Substitutions in a minibinder against a Limnobaculum DUF1795 domain-containing protein

The target was a DUF1795 domain-containing protein from Limnobaculum, or possibly one domain of it: MFTALISTALLLTGCSEESKVKGNILNGKASITLPDNFVRMTDSQLQKKYPSSNRPNEAYQVENGKVSFAFTLTDNSISEDQLSQAADAMTAQLEDFSPEVKEMQVNKHKAILIEMTTPNEDDAEHEIKNAMLISSLDGKLLISTFNTTSDLEEKYLSIGKKALETLSY

The starting minibinder: MRLFKITKTIDGEEYDVTLLRDDDSDEPVEVEPNAPIPLNHGEDLLLLMRPTSPDVPFVVARKRRR

Backbone model:
Amino acid sequence: MFTALISTALLLTGCSEESKVKGNILNGKASITLPDNFVRMTDSQLQKKYPSSNRPNEAYQVENGKVSFAFTLTDNSISEDQLSQAADAMTAQLEDFSPEVKEMQVNKHKAILIEMTTPNEDDAEHEIKNAMLISSLDGKLLISTFNTTSDLEEKYLSIGKKALETLSY
Amino acid sequence: MRLFKITKTIDGEEYDVTLLRDDDSDEPVEVEPNAPIPLNHGEDLLLLMRPTSPDVPFVVARKRRR
Repeated sequence: MFTALISTALLLTGCSEESKVKGNILNGKASITLPDNFVRMTDSQLQKKYPSSNRPNEAYQVENGKVSFAFTLTDNSISEDQLSQAADAMTAQLEDFSPEVKEMQVNKHKAILIEMTTPNEDDAEHEIKNAMLISSLDGKLLISTFNTTSDLEEKYLSIGKKALETLSY
Repeated sequence: MRLFKITKTIDGEEYDVTLLRDDDSDEPVEVEPNAPIPLNHGEDLLLLMRPTSPDVPFVVARKRRR
């Protein structure tokens, strides 16, 4: 007499894997692999989150915007050889947040990761953990950020930083 | 290239500006706001600025706090 319990166990083994989707960003100029639960912001959502006249080209979010990716291909002409000087200029402005800086290779391109914790003006109890990857796409500075509120960092920060390292162009 | 630090007033707001410049810096640098760097809250911890001088490839700024 065989028990039905063996069949049930086989059905559960496939449900534990995290699902990720490779997609084009920046009108096909780059690609990135994101967790599939991240939702692309509409233009209206971008304008609400980033109300200045200049905002990221595109962004993705979960947790009602508390966790987000943002991608900005800028007009600043920066080669890979200039990335460390660009990072020095940015970190000079951010000294009060004690930024951590790491050079790396991301899919055969030099990149620099800058991490800092900043105040959350909407919630003084939970700071914001930021990971900012700077790179050079066709000689233009590309800024790719991941942000999470500190109460969500255990769930999202490692996933967000790993996703930034999938940037390809 | 070298880093320079300057102050600029744009539309009545004061900015602390760090720029990357190719050589000696006797000439004035004209800049305009370009894009915020998107740290979480969407505004203005850092701003990229667009230089109007070809010898300045990179400009980043921060509003002075009050």

All structures and binding effects here were computed, so experiments might show something different.

1. The first candidate was L20→M/P38→R/P57→A. Binder L20 rested on target Q85, P38 sat against target Y50, P56, A70 and T145, and P57 only grazed the target around S77. After these substitutions, predicted affinity was about level with the starting design, which stayed the running best. M20 added target Q82, A57 remained peripheral, and R38 hydrogen-bonded to target S52 but kept only Y50 of proline's partners. The gains and losses may have cancelled.

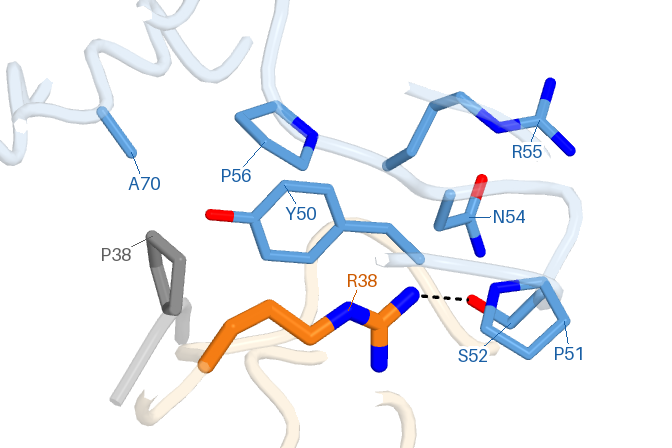
P38→R near target Y50, S52 and P56, with the old side chain gray, the new one orange and target residues blue. In every panel, a dashed line is a polar contact in that particular model; the description keeps to bonds found in a majority of the models.

2. P36→E replaced a binder strand proline that leaned on target N54. With this substitution, the binder was expected to bind more tightly, and it became the running best. E36 hydrogen-bonded to target S52 and paired its backbone with that of N54. Proline has no amide hydrogen to donate, so replacing it probably let the strand pair with this target loop while supplying a polar partner for the serine.

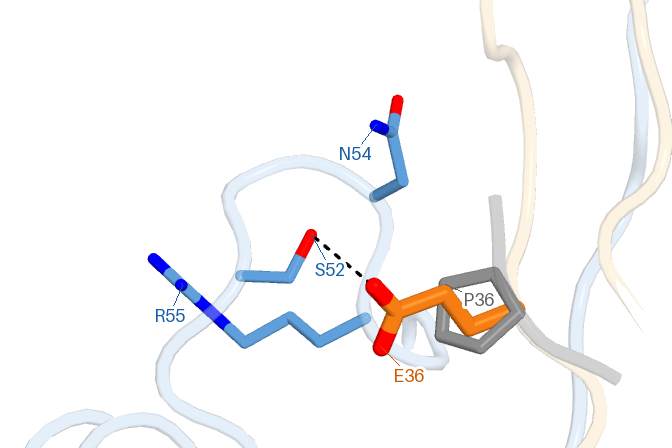
P36→E beside target S52, N54 and R55.

3. With E36 carried forward, H41→Y changed a binder loop residue that contacted target I128. For binding to the target, it was predicted to be detrimental. Y41 lay against target F97 and T118 instead. The larger ring may have fitted poorly beside I128, and its new contacts apparently did not compensate.

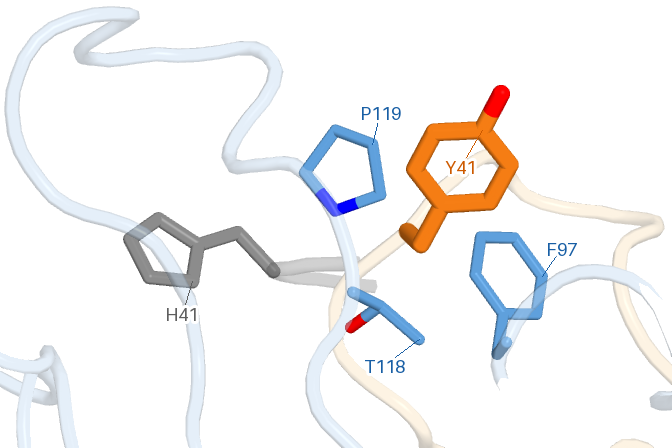
H41→Y with target F97, T118 and P119, the old binder overlaid on the new pose.

4. Next came L20→T/P51→H/V60→L. Binder L20 touched target Q85, P51 brushed target N76, and V60 sat on target A89 and Q93, with a backbone hydrogen bond to the latter. After these substitutions, the binder showed a large predicted loss in affinity relative to the running best. L60 added target M90, but T20 hardly reached the target and H51 had no lasting contact. Thinner packing at position 20 or a looser loop without proline could have contributed, though neither was tested alone.

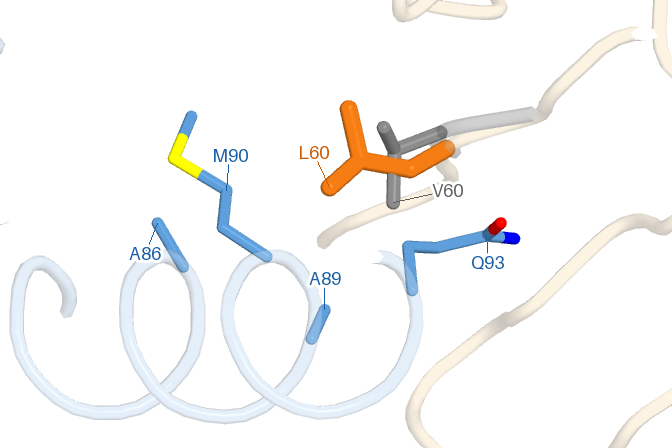
V60→L among target A86, A89, M90 and Q93.

5. In A35→T/L39→G/G42→F, binder A35 had little target contact and G42 no steady partner. L39 nestled against target L94, M116 and N130, its backbone hydrogen-bonding to T118 and N130. With these substitutions, the binder was expected to bind less tightly. G39 disengaged and F42 took over much of its site, but the binder shifted and E36 lost its hydrogen bonds. Filling that site from another loop position may have pulled the strand out of place.

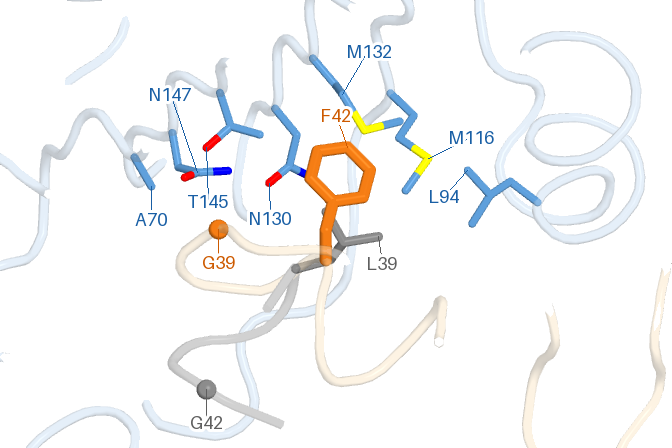
L39→G and G42→F near target L94, M116, N130 and M132, the old binder overlaid on the new pose.

6. A35→P/I37→F/H41→P altered the binder's lightly engaged A35, along with I37, which met target M132 and I143, and H41, which met target I128. For binding, the combination was computed to be detrimental. Neither proline held a contact, F37 only skimmed target N54, and the binder moved, again losing the E36 hydrogen bonds. A proline and a bulky ring on either side of E36 may have distorted the strand.

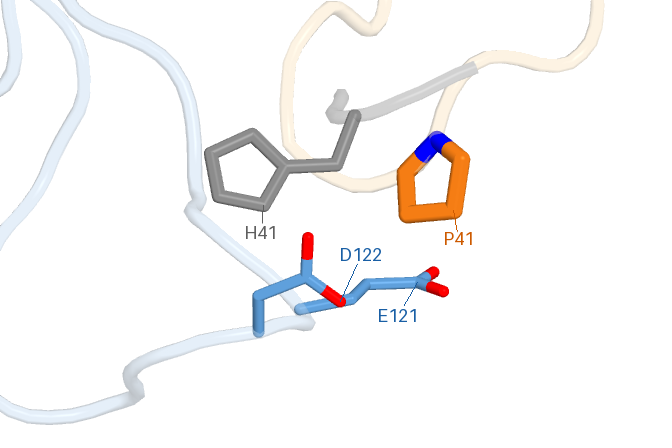
H41→P with target E121 and D122, the old binder superimposed on the new pose.

7. Before L20→V/L46→I/V59→L, binder L20 contacted target Q85, L46 lay across target M90, Q93 and L94, and V59 grazed target N76. After the substitutions, predicted affinity fell far below the running best. V20 kept Q85, I46 kept only L94, and L59 had no stable partner. Isoleucine branches closer to the backbone than leucine and may have covered this target helix less well, though its share of the loss was not isolated.

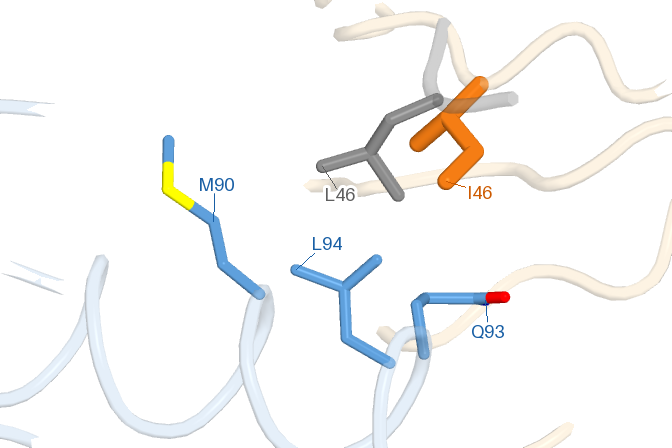
L46→I facing target M90, Q93 and L94.

8. A35→P/H41→Y/M49→K changed the binder's peripheral A35, H41 beside target I128, and M49, whose backbone hydrogen-bonded to target N76. With this set, the binder was expected to bind less tightly. K49 preserved the backbone bond, and Y41 this time hydrogen-bonded to target K49 and G65. However, binder E36 lost its hydrogen bonds, as in the previous candidate with P35, suggesting that a neighboring proline disturbed the pairing.

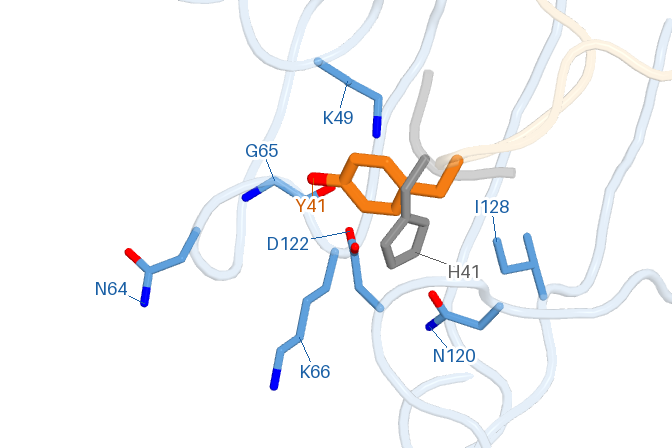
H41→Y near target K49, G65, K66 and I128.

9. The next candidate was N34→E/P38→E/L46→P. Binder N34 hydrogen-bonded to target N76, P38 engaged target Y50, P56 and N147, and L46 covered target M90, Q93 and L94. For binding, the set was predicted to be strongly detrimental. E34 sat close to the like-charged target D75, E38 retained only Y50, and P46 lost M90. Charge repulsion, reduced nonpolar packing and a proline within a strand were all plausible causes.

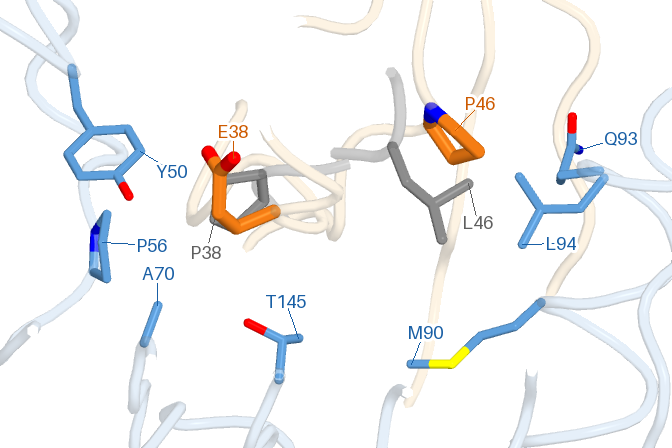
P38→E and L46→P with target Y50, P56, M90, Q93 and L94.

10. L39→V shortened the binder loop residue that lay against target L94, M116 and N130. After this substitution, the binder showed a modelled loss in affinity relative to the running best. V39 touched only M116, and the backbone hydrogen bonds to target T118 and N130 disappeared. Since valine is also hydrophobic, the site probably called for leucine's reach and shape as well.

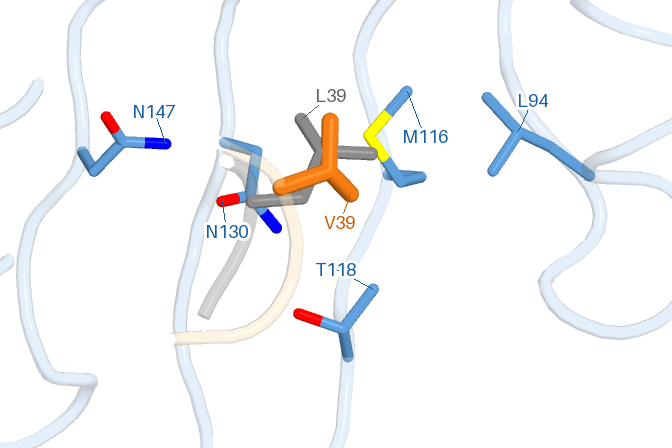
L39→V beside target L94, M116, T118 and N130.

11. V60→Y replaced the binder valine resting on target A89 and Q93. With tyrosine there, the binder was expected to bind less tightly. Y60 contacted target A89 and M90 and kept the backbone bond to Q93, but binder F58 lost its own hold on A89 and M90. The new ring likely competed with its strand neighbor for the same surface.

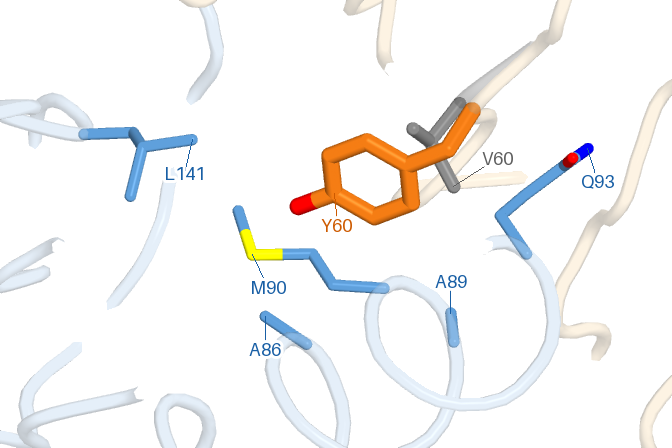
V60→Y among target A86, A89, M90, Q93 and L141.

12. L3→I/E36→S/L39→H involved binder L3 on target D88 and A89, E36 at target S52 and N54, and L39 at target L94, M116 and N130. For binding, these substitutions were predicted to be detrimental. I3 lost A89, S36 kept the N54 backbone pairing but not the S52 bond, and H39 engaged only target T118. Serine may have been too short and histidine too polar, but their effects could not be separated.

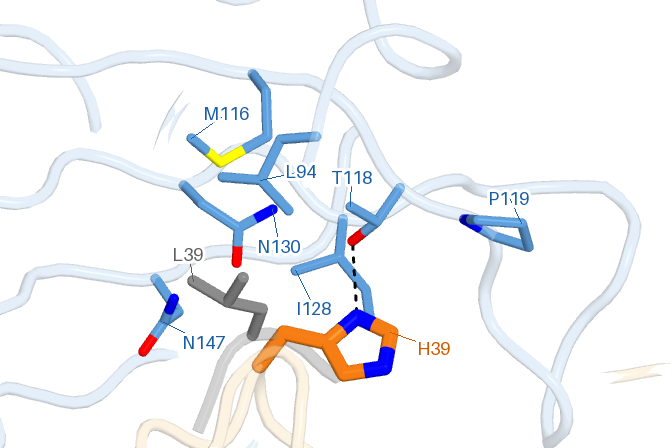
L39→H near target L94, M116, T118 and N130.

13. R62→I replaced a binder arginine that formed a salt bridge with target D96, hydrogen-bonded to Q93 and lay against F97. After this substitution, computed affinity dropped far below the running best. The binder repositioned, leaving I62 in only glancing contact with target N76 and A86. Arginine's length and charge had probably helped fix the binder's position along the target helix.

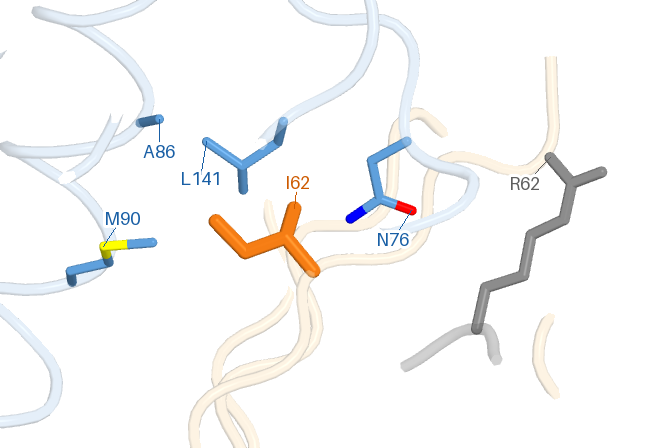
R62→I with target N76, A86, M90 and L141, the old binder overlaid on the new pose.

14. Before K5→V/L39→P/R50→N, binder K5 brushed target A92, L39 occupied its site by target M116, and R50 formed a salt bridge with target D75. With these substitutions, the binder was expected to bind much less tightly. V5 made no consistent contact, P39 turned to target Y50 and P56, and N50 lost the salt bridge. Vacating the leucine site and removing the charge pair likely both contributed.

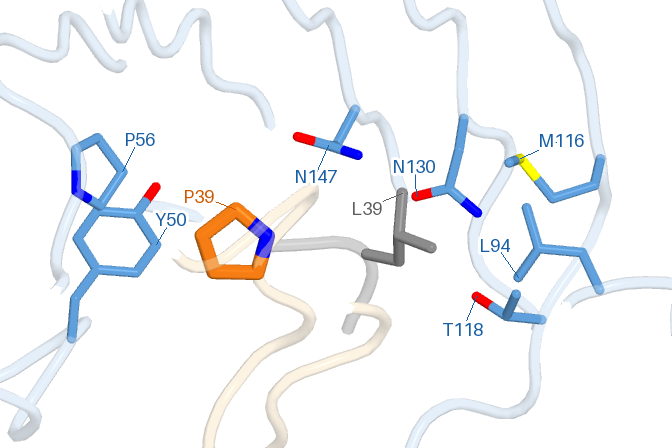
L39→P with target Y50, P56, L94, M116 and N130.

15. D16→N neutralized a binder strand residue whose backbone hydrogen-bonded to target Q93. For binding, it was modelled as strongly detrimental. N16 kept that bond, yet the binder shifted, L39 lost its backbone bonds to target T118 and N130, and L46 lost target M90. The local contacts did not explain why so small a change reached so far.

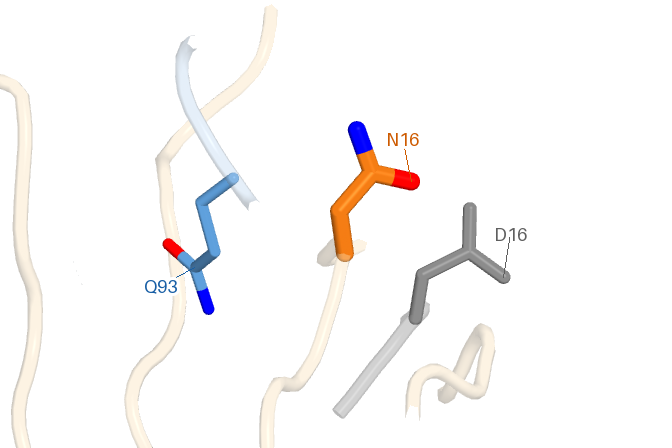
D16→N beside target Q93.

16. N34→V/H41→G/D44→P changed binder N34, which hydrogen-bonded to target N76, H41, which contacted target I128, and D44, which had no steady partner. After these substitutions, the binder showed a predicted gain in affinity and became the running best. None of the new residues made more than slight contact, but binder L48 gained packing against target T74 and L141. Glycine permits unusual backbone angles and proline restricts them, so the loop may have adopted its bound shape more readily. No single substitution could be credited.

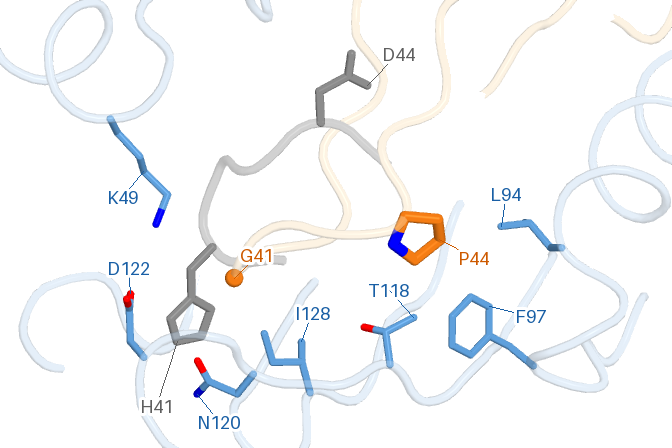
H41→G and D44→P near target L94, F97, T118 and I128.

17. On that new background, F58→Y added a hydroxyl to a binder ring seated against target A86, A89, M90 and L141. With it, the binder was expected to bind far less tightly. Y58 contacted only target I78 and A86, and binder M49 lost its backbone bond to target N76. This nonpolar patch probably could not accommodate the hydroxyl, displacing the ring.

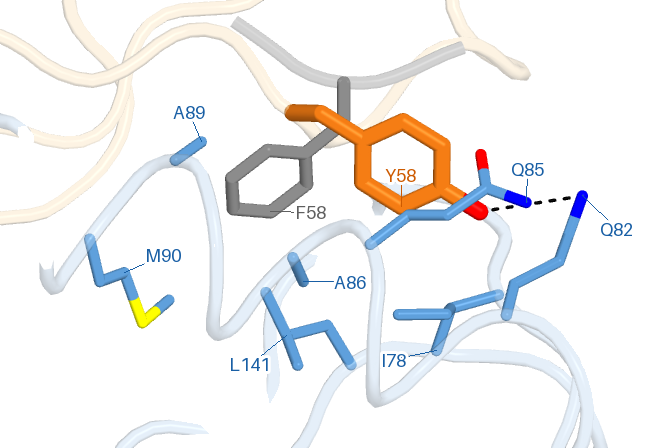
F58→Y among target I78, A86, A89, M90 and L141.

The overall best was candidate 16, which carried N34→V/P36→E/H41→G/D44→P and was predicted to bind far better than the starting design: MRLFKITKTIDGEEYDVTLLRDDDSDEPVEVEPVAEIPLNGGEPLLLLMRPTSPDVPFVVARKRRR

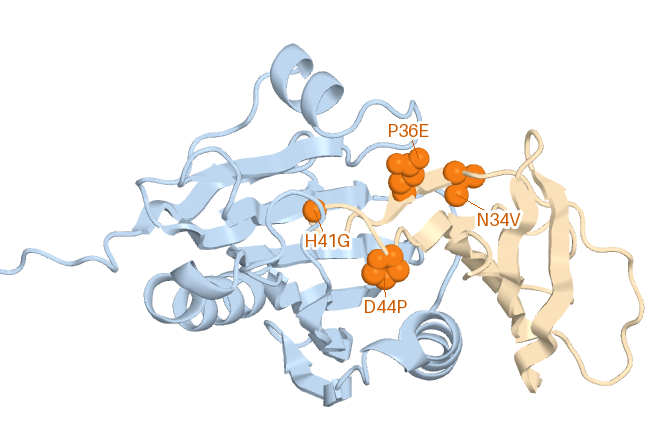
The final complex, with the target pale blue, the binder pale orange and side chains that differ from the start as orange spheres.

For this target, the predictions favored closely fitted nonpolar side chains along its helix from Q85 to L94. Binder F58, V60 and L46 carried that surface, with L3 and L20 alongside and L48 reaching target T74 and L141. Tyrosine was disfavored at both 58 and 60, while the case for leucine at 46 rested on combined substitutions. Nearby, binder I37 covered target M132 and I143, and position 39 preferred leucine against target M116 and N130.

The favored polar anchors were binder E36, with its backbone paired to target N54 and a hydrogen bond to S52, and binder R62, offering a long, positive side chain to target D96. Aspartate was also preferred over asparagine at binder position 16, for unclear reasons. V34, G41 and P44 were favored as a group, despite little direct contact.

The predictions argued against tyrosine at binder position 41, shortening L39 and trading R62 for a nonpolar residue. More tentatively, they also argued against proline at binder strand positions 35, 36 and 46, and against an acidic side chain next to target D75.